# Editing a minibinder against an AraC/XylS-type helix-turn-helix protein

The target was an HTH araC/xylS-type domain-containing protein from the Bacteroidota/Chlorobiota group.

Target sequence: MTIYQAEINRIKRNCYSNKSRINTVVEARRSIEHSFDKALTLNLLSHHCFTSKYHLLRLFKRYYGQTPTQYLTEKRISIAKELLTNGYNVTDTCYEIGIESPSSFSTLFKMHTGVTPSQ

Starting binder: GNSNRPRKSGISEPEVDEMIDTMPAKLHYLQKLPRSNRAMRRFVYEDIKKDFKEFKKKTKGDDDEEEFIENMQEDLDQVKAELDA

The predicted pose of the binder on its target:
């Protein structure tokens, strides 16, 4: 085994310790719930949880059955439904849920609900 | 649909799981190397690229695999830009 191979194996053992699994997932979910209206990327989310984005991606999918990005999108769409029902227009709804583009929002909303935001 | 319900955990092939663990470990190792060690950084970059090419051939296109691919491509592009600078 080369020094390189030995170091790769050491990193794998340290990064995927079972001891931190639950805290990582809980912290990521909390970050999404508190900051869904911000520009929250996988990079930022993993930084907030003191983990690599690759470790977070794998663990979050294991515990919640979806990626952190998918969870965030579903949170945003859920809030968007409430805002639209309460009379917010599409543009204001976009900004409230942290989506920069009304066209991107309409596409995501239709993908998740089956209808456009104006329906 | 089922946006309020957690999806069941998927079971990946053991070889794919190993690659998903190994490529980020190699990337971490590369990122800790001194920038002046261009030869070793280039070697590790090429090693990751080889793994990544093989991973993409074996992937089933699951949503987590697609997100992994997007993120790994972004990181490899950044490393390449740093090596070429």
């Amino acid at each position: 085994m080369t020094i390189y191979q030995a170091e790769i194996n050491r990193i794998k053992r340290n990064c995927y310790s079972n001891k931190s699994r639950i805290n990582t997932v809980v912290e990521a979910r909390r970050s999404i719930e508190h900051s869904f209206d911000k520009a929250l990327t996988l990079n930022l989310l993993s930084h907030h949880c003191f983990t690599s984005k690759y470790h977070l991606l794998r663990l979050f999918k294991r515990y919640y059955g979806q990626t952190p990005t998918q969870y965030l999108t579903e949170k945003r769409i859920s809030i968007a439904k409430e805002l639209l029902t309460n009379g917010y227009n599409v543009t204001d709804t976009c900004y409230e849920i942290g989506i920069e583009s009304p066209s991107s929002f309409s596409t995501l909303f239709k993908m998740h609900t089956g209808v456009t935001p104006s329906q | 649909g089922n946006s309020n319900r957690p999806r069941k955990s998927g079971i990946s092939e053991p070889e794919v799981d190993e690659m998903i663990d190994t490529m980020p470990a190699k990337l971490h190792y590369l990122q800790k190397l001194p920038r002046s060690n261009r030869a070793m950084r280039r070697f590790v970059y090429e090693d990751i690229k080889k793994d990544f090419k093989e991973f993409k051939k074996k992937t089933k296109g699951d949503d987590d695999e697609e997100e992994f691919i997007e993120n790994m491509q972004e990181d490899l592009d950044q490393v390449k830009a740093e090596l070429d600078a």

All structures and binding effects here are model predictions, and experiments might show otherwise.

## Helix 1 and its neighbors

Step 1 was P14A+D21Y, both in the binder's first helix. P14 had no lasting contact, while D21 lay against target Y16 and formed a salt bridge with target R58. The variant was predicted to bind more tightly and became the incumbent. A14 stayed out of contact, but Y21 packed on target Y16 and H55, and binder E13 paired with R58. The ring's broader surface probably helped, though removing a helix proline may also have mattered.

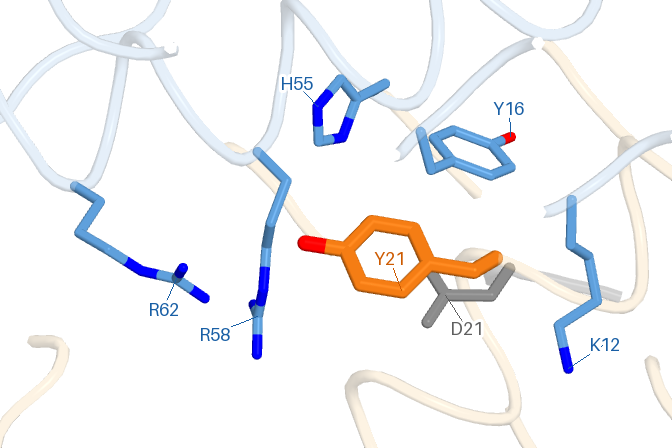
D21Y near target Y16, H55 and R58, with the old side chain gray, the new one orange and target residues blue. Here and below, any dashes link polar atoms that lie close in one sampled model; the text follows the consensus of the predictions, so the two can differ.

Step 2 tried L27V+Y29H. L27 grazed target Y54, and Y29 covered target Y4, E7, I8 and I11. The incumbent was expected to remain the better binder by far. The variant could not be placed reliably, so its contacts are unknown; a smaller, more polar histidine may suit that largely hydrophobic patch poorly.

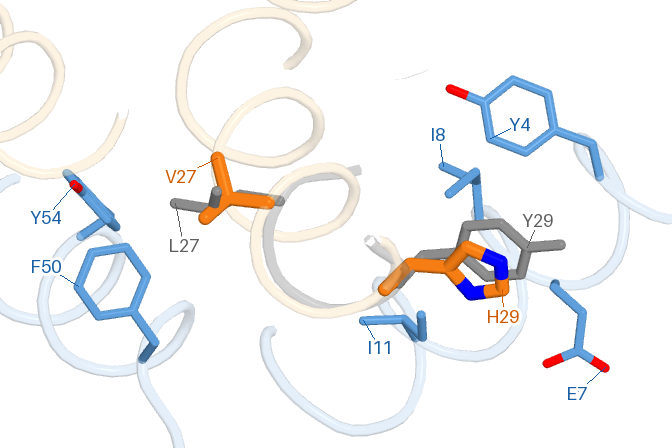
L27V+Y29H laid onto the earlier pose, near target Y4, I8, I11 and Y54.

In step 3, P24R+E67D, the outgoing proline rested on target Y54, and the helix 3 glutamate touched target L57 and hydrogen-bonded to T67 and T69. The model indicated impaired binding. The binder shifted, R24 met target Y16, and D67 made no stable contact. Arginine's bulk or aspartate's shorter reach could have been responsible.

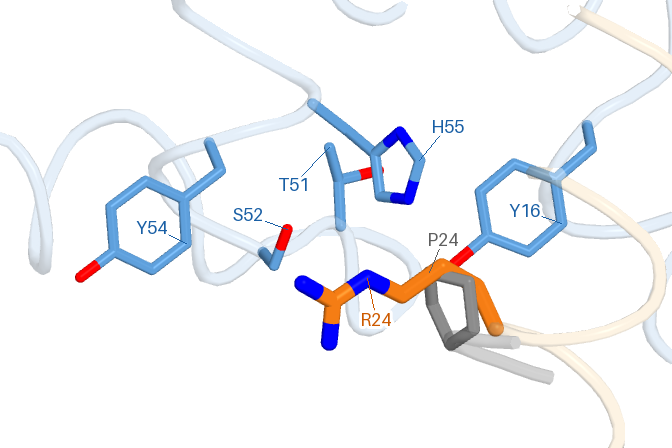
P24R near target Y16, Y54 and H55.

Step 4 made Y21L+D75N. Y21 packed on target Y16 and H55; D75, in helix 3, paired with target K53 and hydrogen-bonded to Y54. Together the edits appeared to disfavor predicted binding. L21 kept both partners and added target K12, but N75 only brushed Y54. Neutralizing the acid removed a salt bridge, a plausible cost.

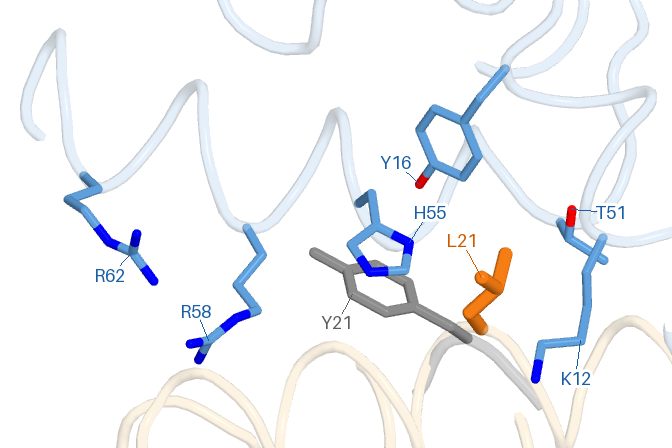
Y21L near target K12, Y16 and H55.

Step 5, D47L+E65S, replaced a helix 2 acid that hydrogen-bonded to target Y4 and a loop acid that paired with target R58. The target was predicted to be bound far worse than by the incumbent. No dependable pose emerged. Leucine cannot make the hydrogen bond, nor serine the salt bridge, so either loss might have mattered.

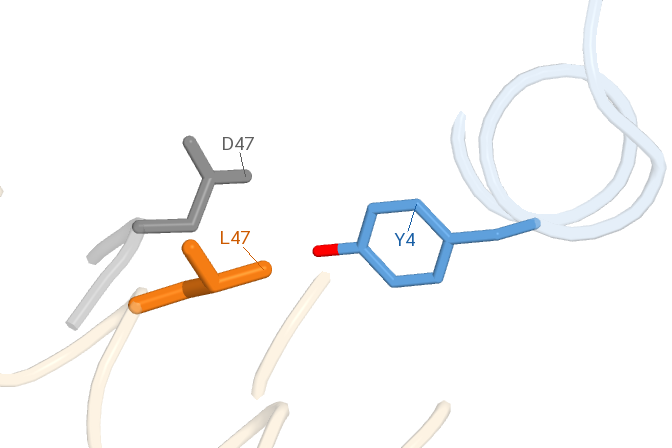
D47L beside target Y4.

## The surface around target Y16 and Y54

Step 6 combined N2W+P24A. N2, in the binder's opening loop, had no settled partner, and P24 rested on target Y54. Predicted binding was tighter, and this design became the incumbent. W2 lay on target R62, A24 touched both Y16 and Y54, and binder V16 and Y21 gained contact with target R58. Alanine favors helices and may have let this one nestle between the tyrosines.

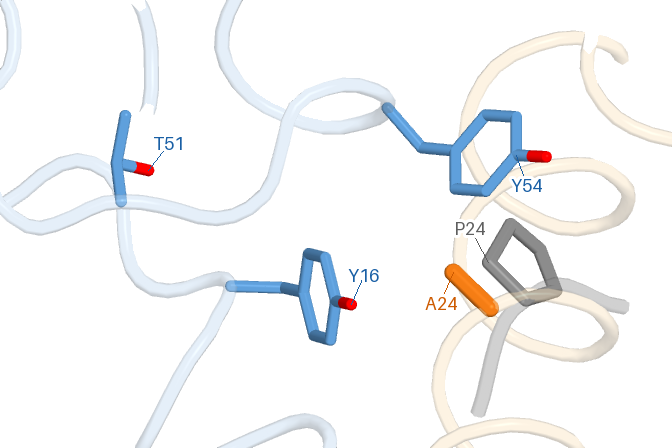
P24A near target Y16, T51 and Y54.

Step 7 tested A24V+H28M, where A24 touched target Y16 and Y54 and H28 touched target I11. The incumbent stayed far ahead in predicted binding. M28 added target C15, but V24 lost Y16, and binder Y21 lost target H55. Branched valine may have hindered the helix's close approach.

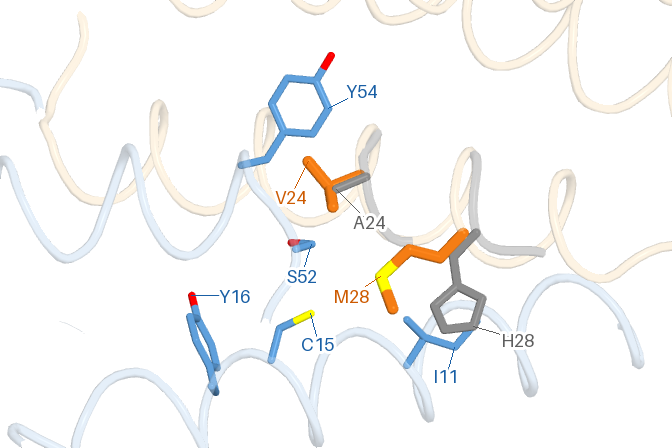
A24V+H28M near target I11, C15, Y16 and Y54.

Step 8 was A24S+D64E. A24 bridged the two target tyrosines, while loop residue D64 held target K61 by packing, a salt bridge and a backbone hydrogen bond. The calculation pointed to impaired binding. S24 lost Y16, and E64 lost the backbone bond. A hydroxyl may be less welcome than a plain methyl between these rings.

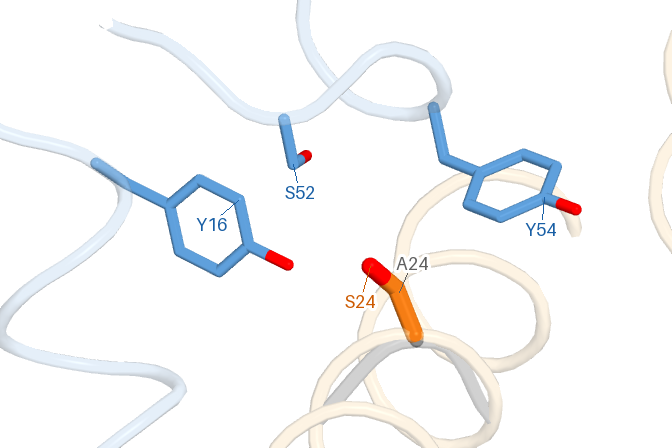
A24S near target Y16, S52 and Y54.

Step 9, Y21S+F43P, removed two rings: Y21 on target Y16, H55 and R58, and helix 2's F43 on target Y4. The pair appeared unfavorable for modelled binding. S21 merely skimmed target K12 and Y16, while P43 and binder M40 both lacked contact with Y4. Packing shrank at both sites, and proline may have distorted the helix.

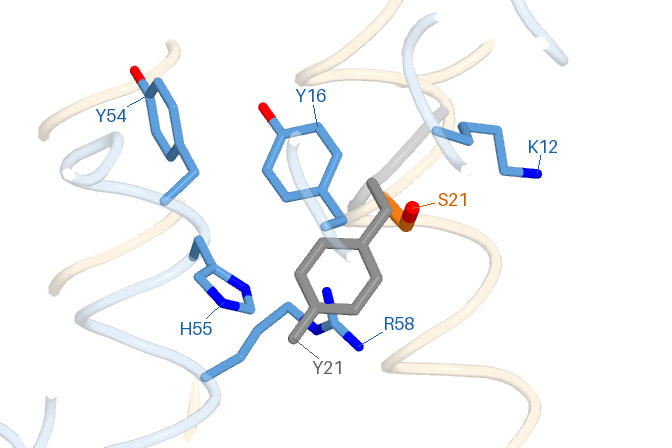
Y21S near target Y16, H55 and R58.

Step 10 tried W2S+Y21D. W2 lay on target R62, and Y21 spanned target Y16, H55 and R58. The target was expected to be bound much worse. S2 had no lasting partner, and D21 reached only Y16, despite hydrogen-bonding to it. Binder A24 lost Y16 too, suggesting that the ring helped seat the surrounding helix.

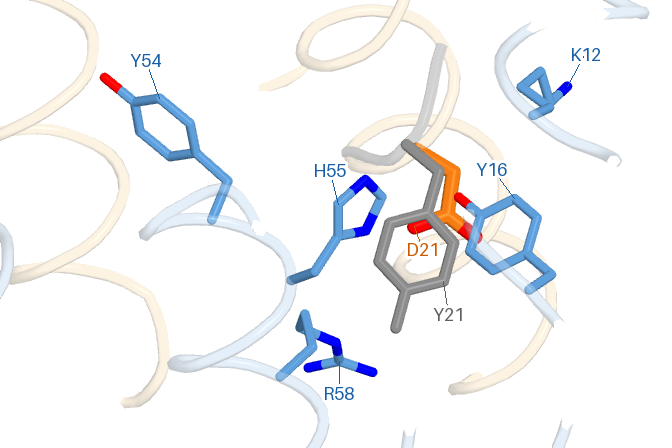
Y21D near target Y16, H55 and R58.

## Helix 3 and the charged contacts

Step 11 made E67D+M72Y in helix 3. E67 contacted target L57, T67 and T69, and M72 packed on target Y54 with a backbone hydrogen bond. The variant was predicted to bind more loosely. D67 retained only T67, Y72 lost the backbone bond, and binder N71 stopped packing on Y54. The shorter acid or larger ring may have unsettled this helix.

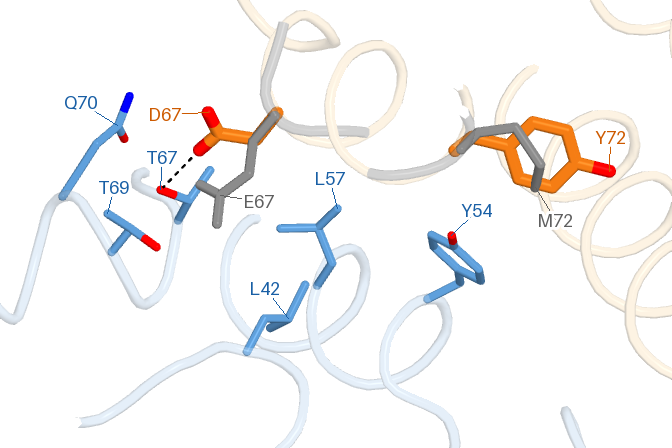
E67D+M72Y near target Y54, L57, T67 and T69.

Step 12 was E18D+I20L in helix 1, where E18 paired with target K12 and I20 packed on target R58. The incumbent was roughly matched in predicted binding and was retained. D18 kept the salt bridge, and L20 kept R58 while adding Y54. Preserving charge and hydrophobic character apparently sufficed.

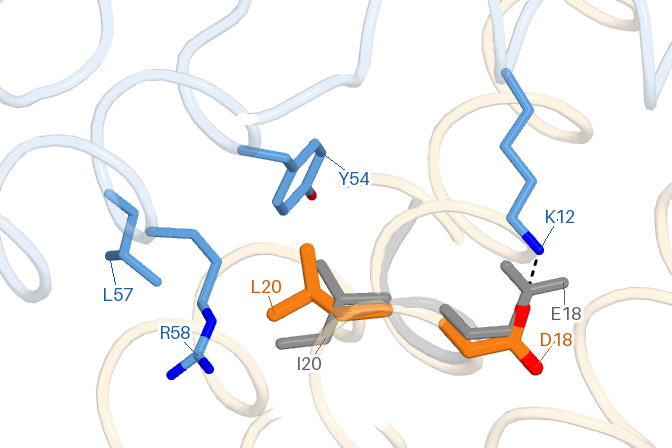
E18D+I20L near target K12, Y54 and R58.

Step 13, D17E+D75E, lengthened two acids. D17 paired with target R58 and R62; D75 paired with target K53 and hydrogen-bonded to Y54. The model indicated severely impaired binding. E17 kept only R58, and E75 only K53. Charge was unchanged, so the shorter side chains probably had better geometry for engaging two partners each.

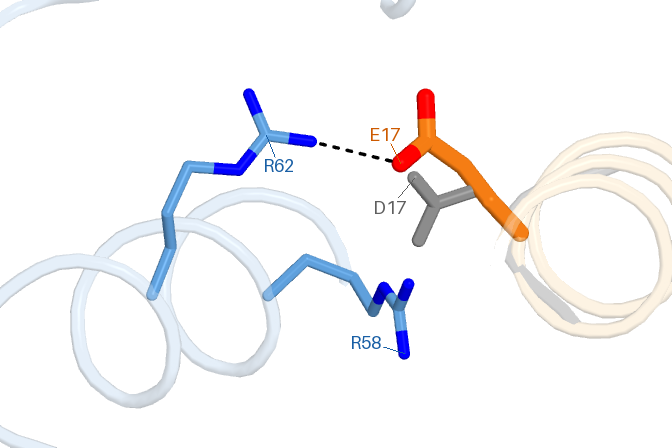
D17E near target R58 and R62.

Step 14 combined F43M+E67A. F43 packed on target Y4, and E67 touched target L57 and hydrogen-bonded to T67 and T69. The pair appeared neutral in the prediction and was not kept. M43 still covered Y4, and A67 touched only L57. The threonine hydrogen bonds therefore seemed dispensable, at least alongside M43.

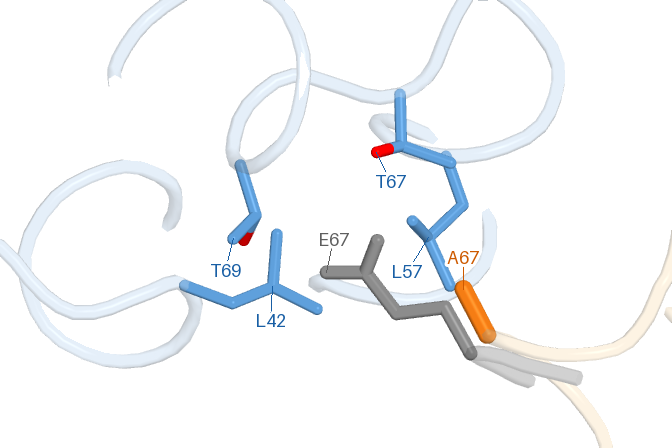
E67A near target L57, T67 and T69.

Step 15 tested W2S+S3R. W2 lay on target R62, and S3 grazed target G65. The target was predicted to be bound about as well as before, and the incumbent stayed. S2 brushed G65, while R3 formed a salt bridge with target E74. Either that compensated or tryptophan contributed little, which would implicate Y21D in step 10.

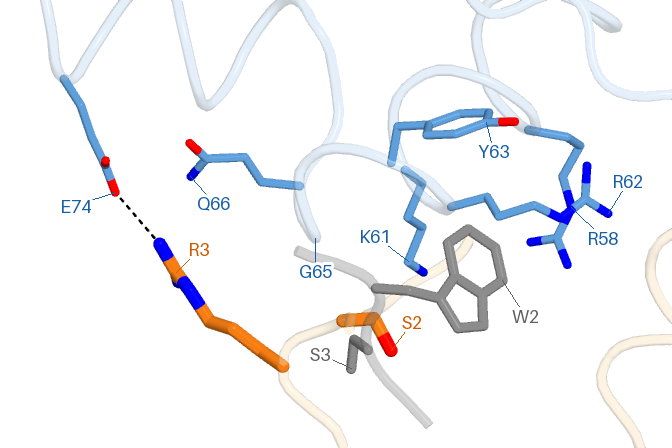
W2S+S3R near target R62, G65 and E74.

Step 16 was E65D+N71I. E65 paired with target R58 and K61. N71, in helix 3, packed on target K53 and Y54, hydrogen-bonding to K53 and, through a backbone link, to Y54. Predicted binding was tighter, making this the incumbent. D65 kept only R58, while I71 preserved the packing and backbone bond but lost the bond to K53. Binder D17 and Y21 gained hydrogen bonds to target N18. Isoleucine may better suit the tyrosine ring and the lysine's hydrocarbon stem, though neither edit was tested alone.

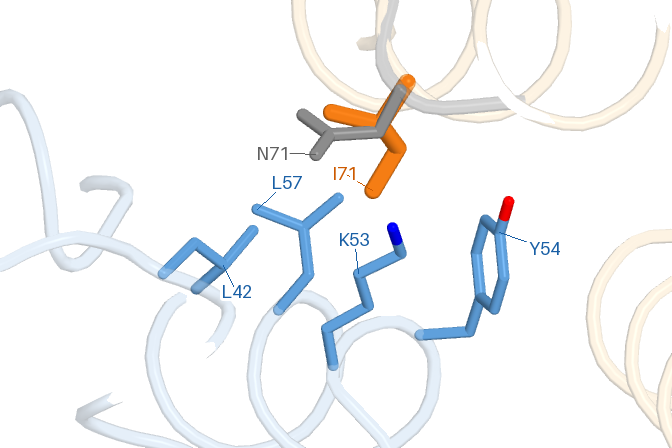
N71I near target K53, Y54 and L57.

## Target Y4, Y16 and their surroundings

Step 17 tried F43Y+E67D. F43 packed on target Y4, and E67 touched target L57 and hydrogen-bonded to T67 and T69. The incumbent was expected to remain the better binder. Y43 kept Y4, and D67 kept both hydrogen bonds but left L57. Every D67 variant lacked that contact, whereas the tolerated A67 retained it, hinting that nonpolar packing mattered more here.

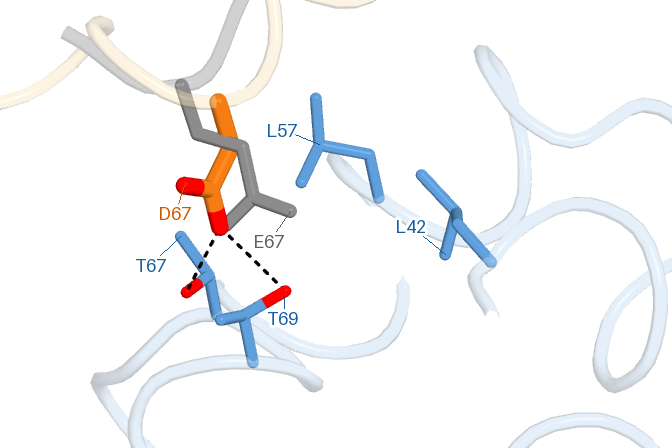
E67D near target L57, T67 and T69.

Step 18 made Y21M+V44W. Y21 contacted target Y16, N18, H55 and R58, and helix 2's V44 touched target Y4. The computed result was greatly impaired binding. W44 still touched Y4, but M21 reached only target C15 and Y16. Methionine apparently could not replace the ring and its hydrogen bond; tryptophan's bulk may also have hurt.

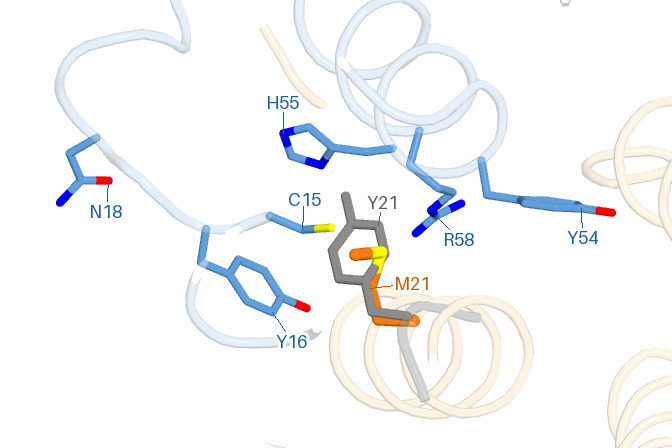
Y21M near target C15, Y16, N18 and H55.

Step 19 was T22A+A24M. T22 packed on and hydrogen-bonded to target K12, and A24 touched target Y16 and Y54. The edits appeared to disfavor predicted binding. A22 lost the hydrogen bond, while M24 kept Y54 but traded Y16 for target C15 and S52. The longer side chain may have displaced helix 1, since both bonds to target N18 also vanished.

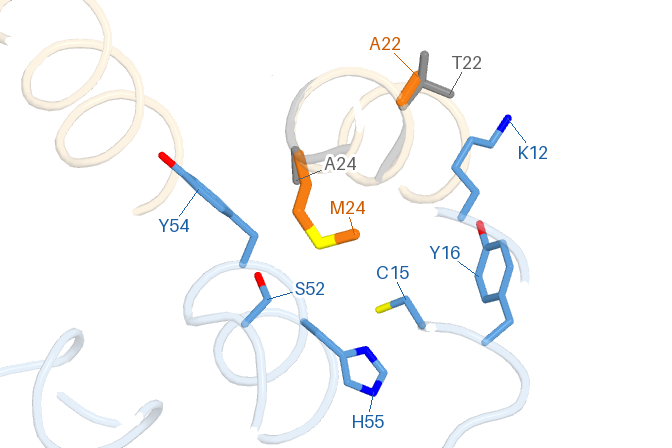
T22A+A24M near target K12, C15, Y16 and Y54.

## What this target wants from a binder

The best design came from step 16 and carried N2W+P14A+D21Y+P24A+E65D+N71I. It was predicted to bind far better than the start, with a confidently modelled interface.

Final binder: GWSNRPRKSGISEAEVDEMIYTMAAKLHYLQKLPRSNRAMRRFVYEDIKKDFKEFKKKTKGDDDDEEFIEIMQEDLDQVKAELDA

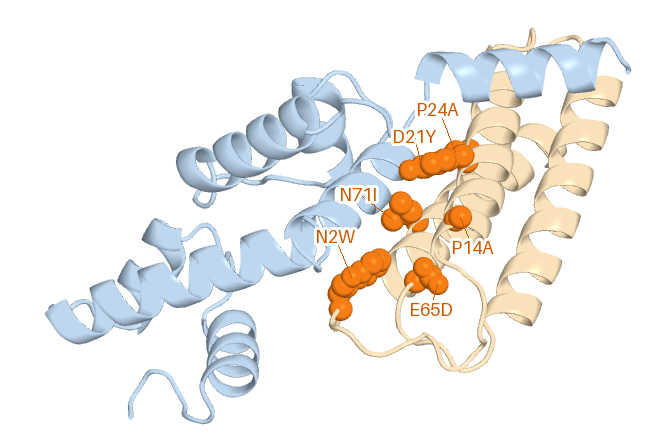
The final complex, with the target pale blue, the binder pale orange and side chains that differ from the start as orange spheres.

Because edits came in pairs, preferences at single positions are inferences. The predictions favored tyrosine at binder position 21, spanning target Y16, N18, H55 and R58, and a small nonpolar alanine at 24, between target Y16 and Y54. They also favored hydrophobic isoleucine at 71, against target K53 and Y54, and retaining binder Y29, F43 and the hydrogen-bonding D47 around target Y4.

The target's basic residues were best met by acids of suitable length: binder D17 for R58 and R62, D65 for R58, and D75 for K53. Binder positions 2, 18 and 20 seemed more forgiving, as did methionine at 43 and alanine at 67.

The predictions argued against replacing binder Y21, putting larger or polar residues at 24, lengthening D17 and D75, neutralizing D75, or introducing proline at 43 or aspartate at 67.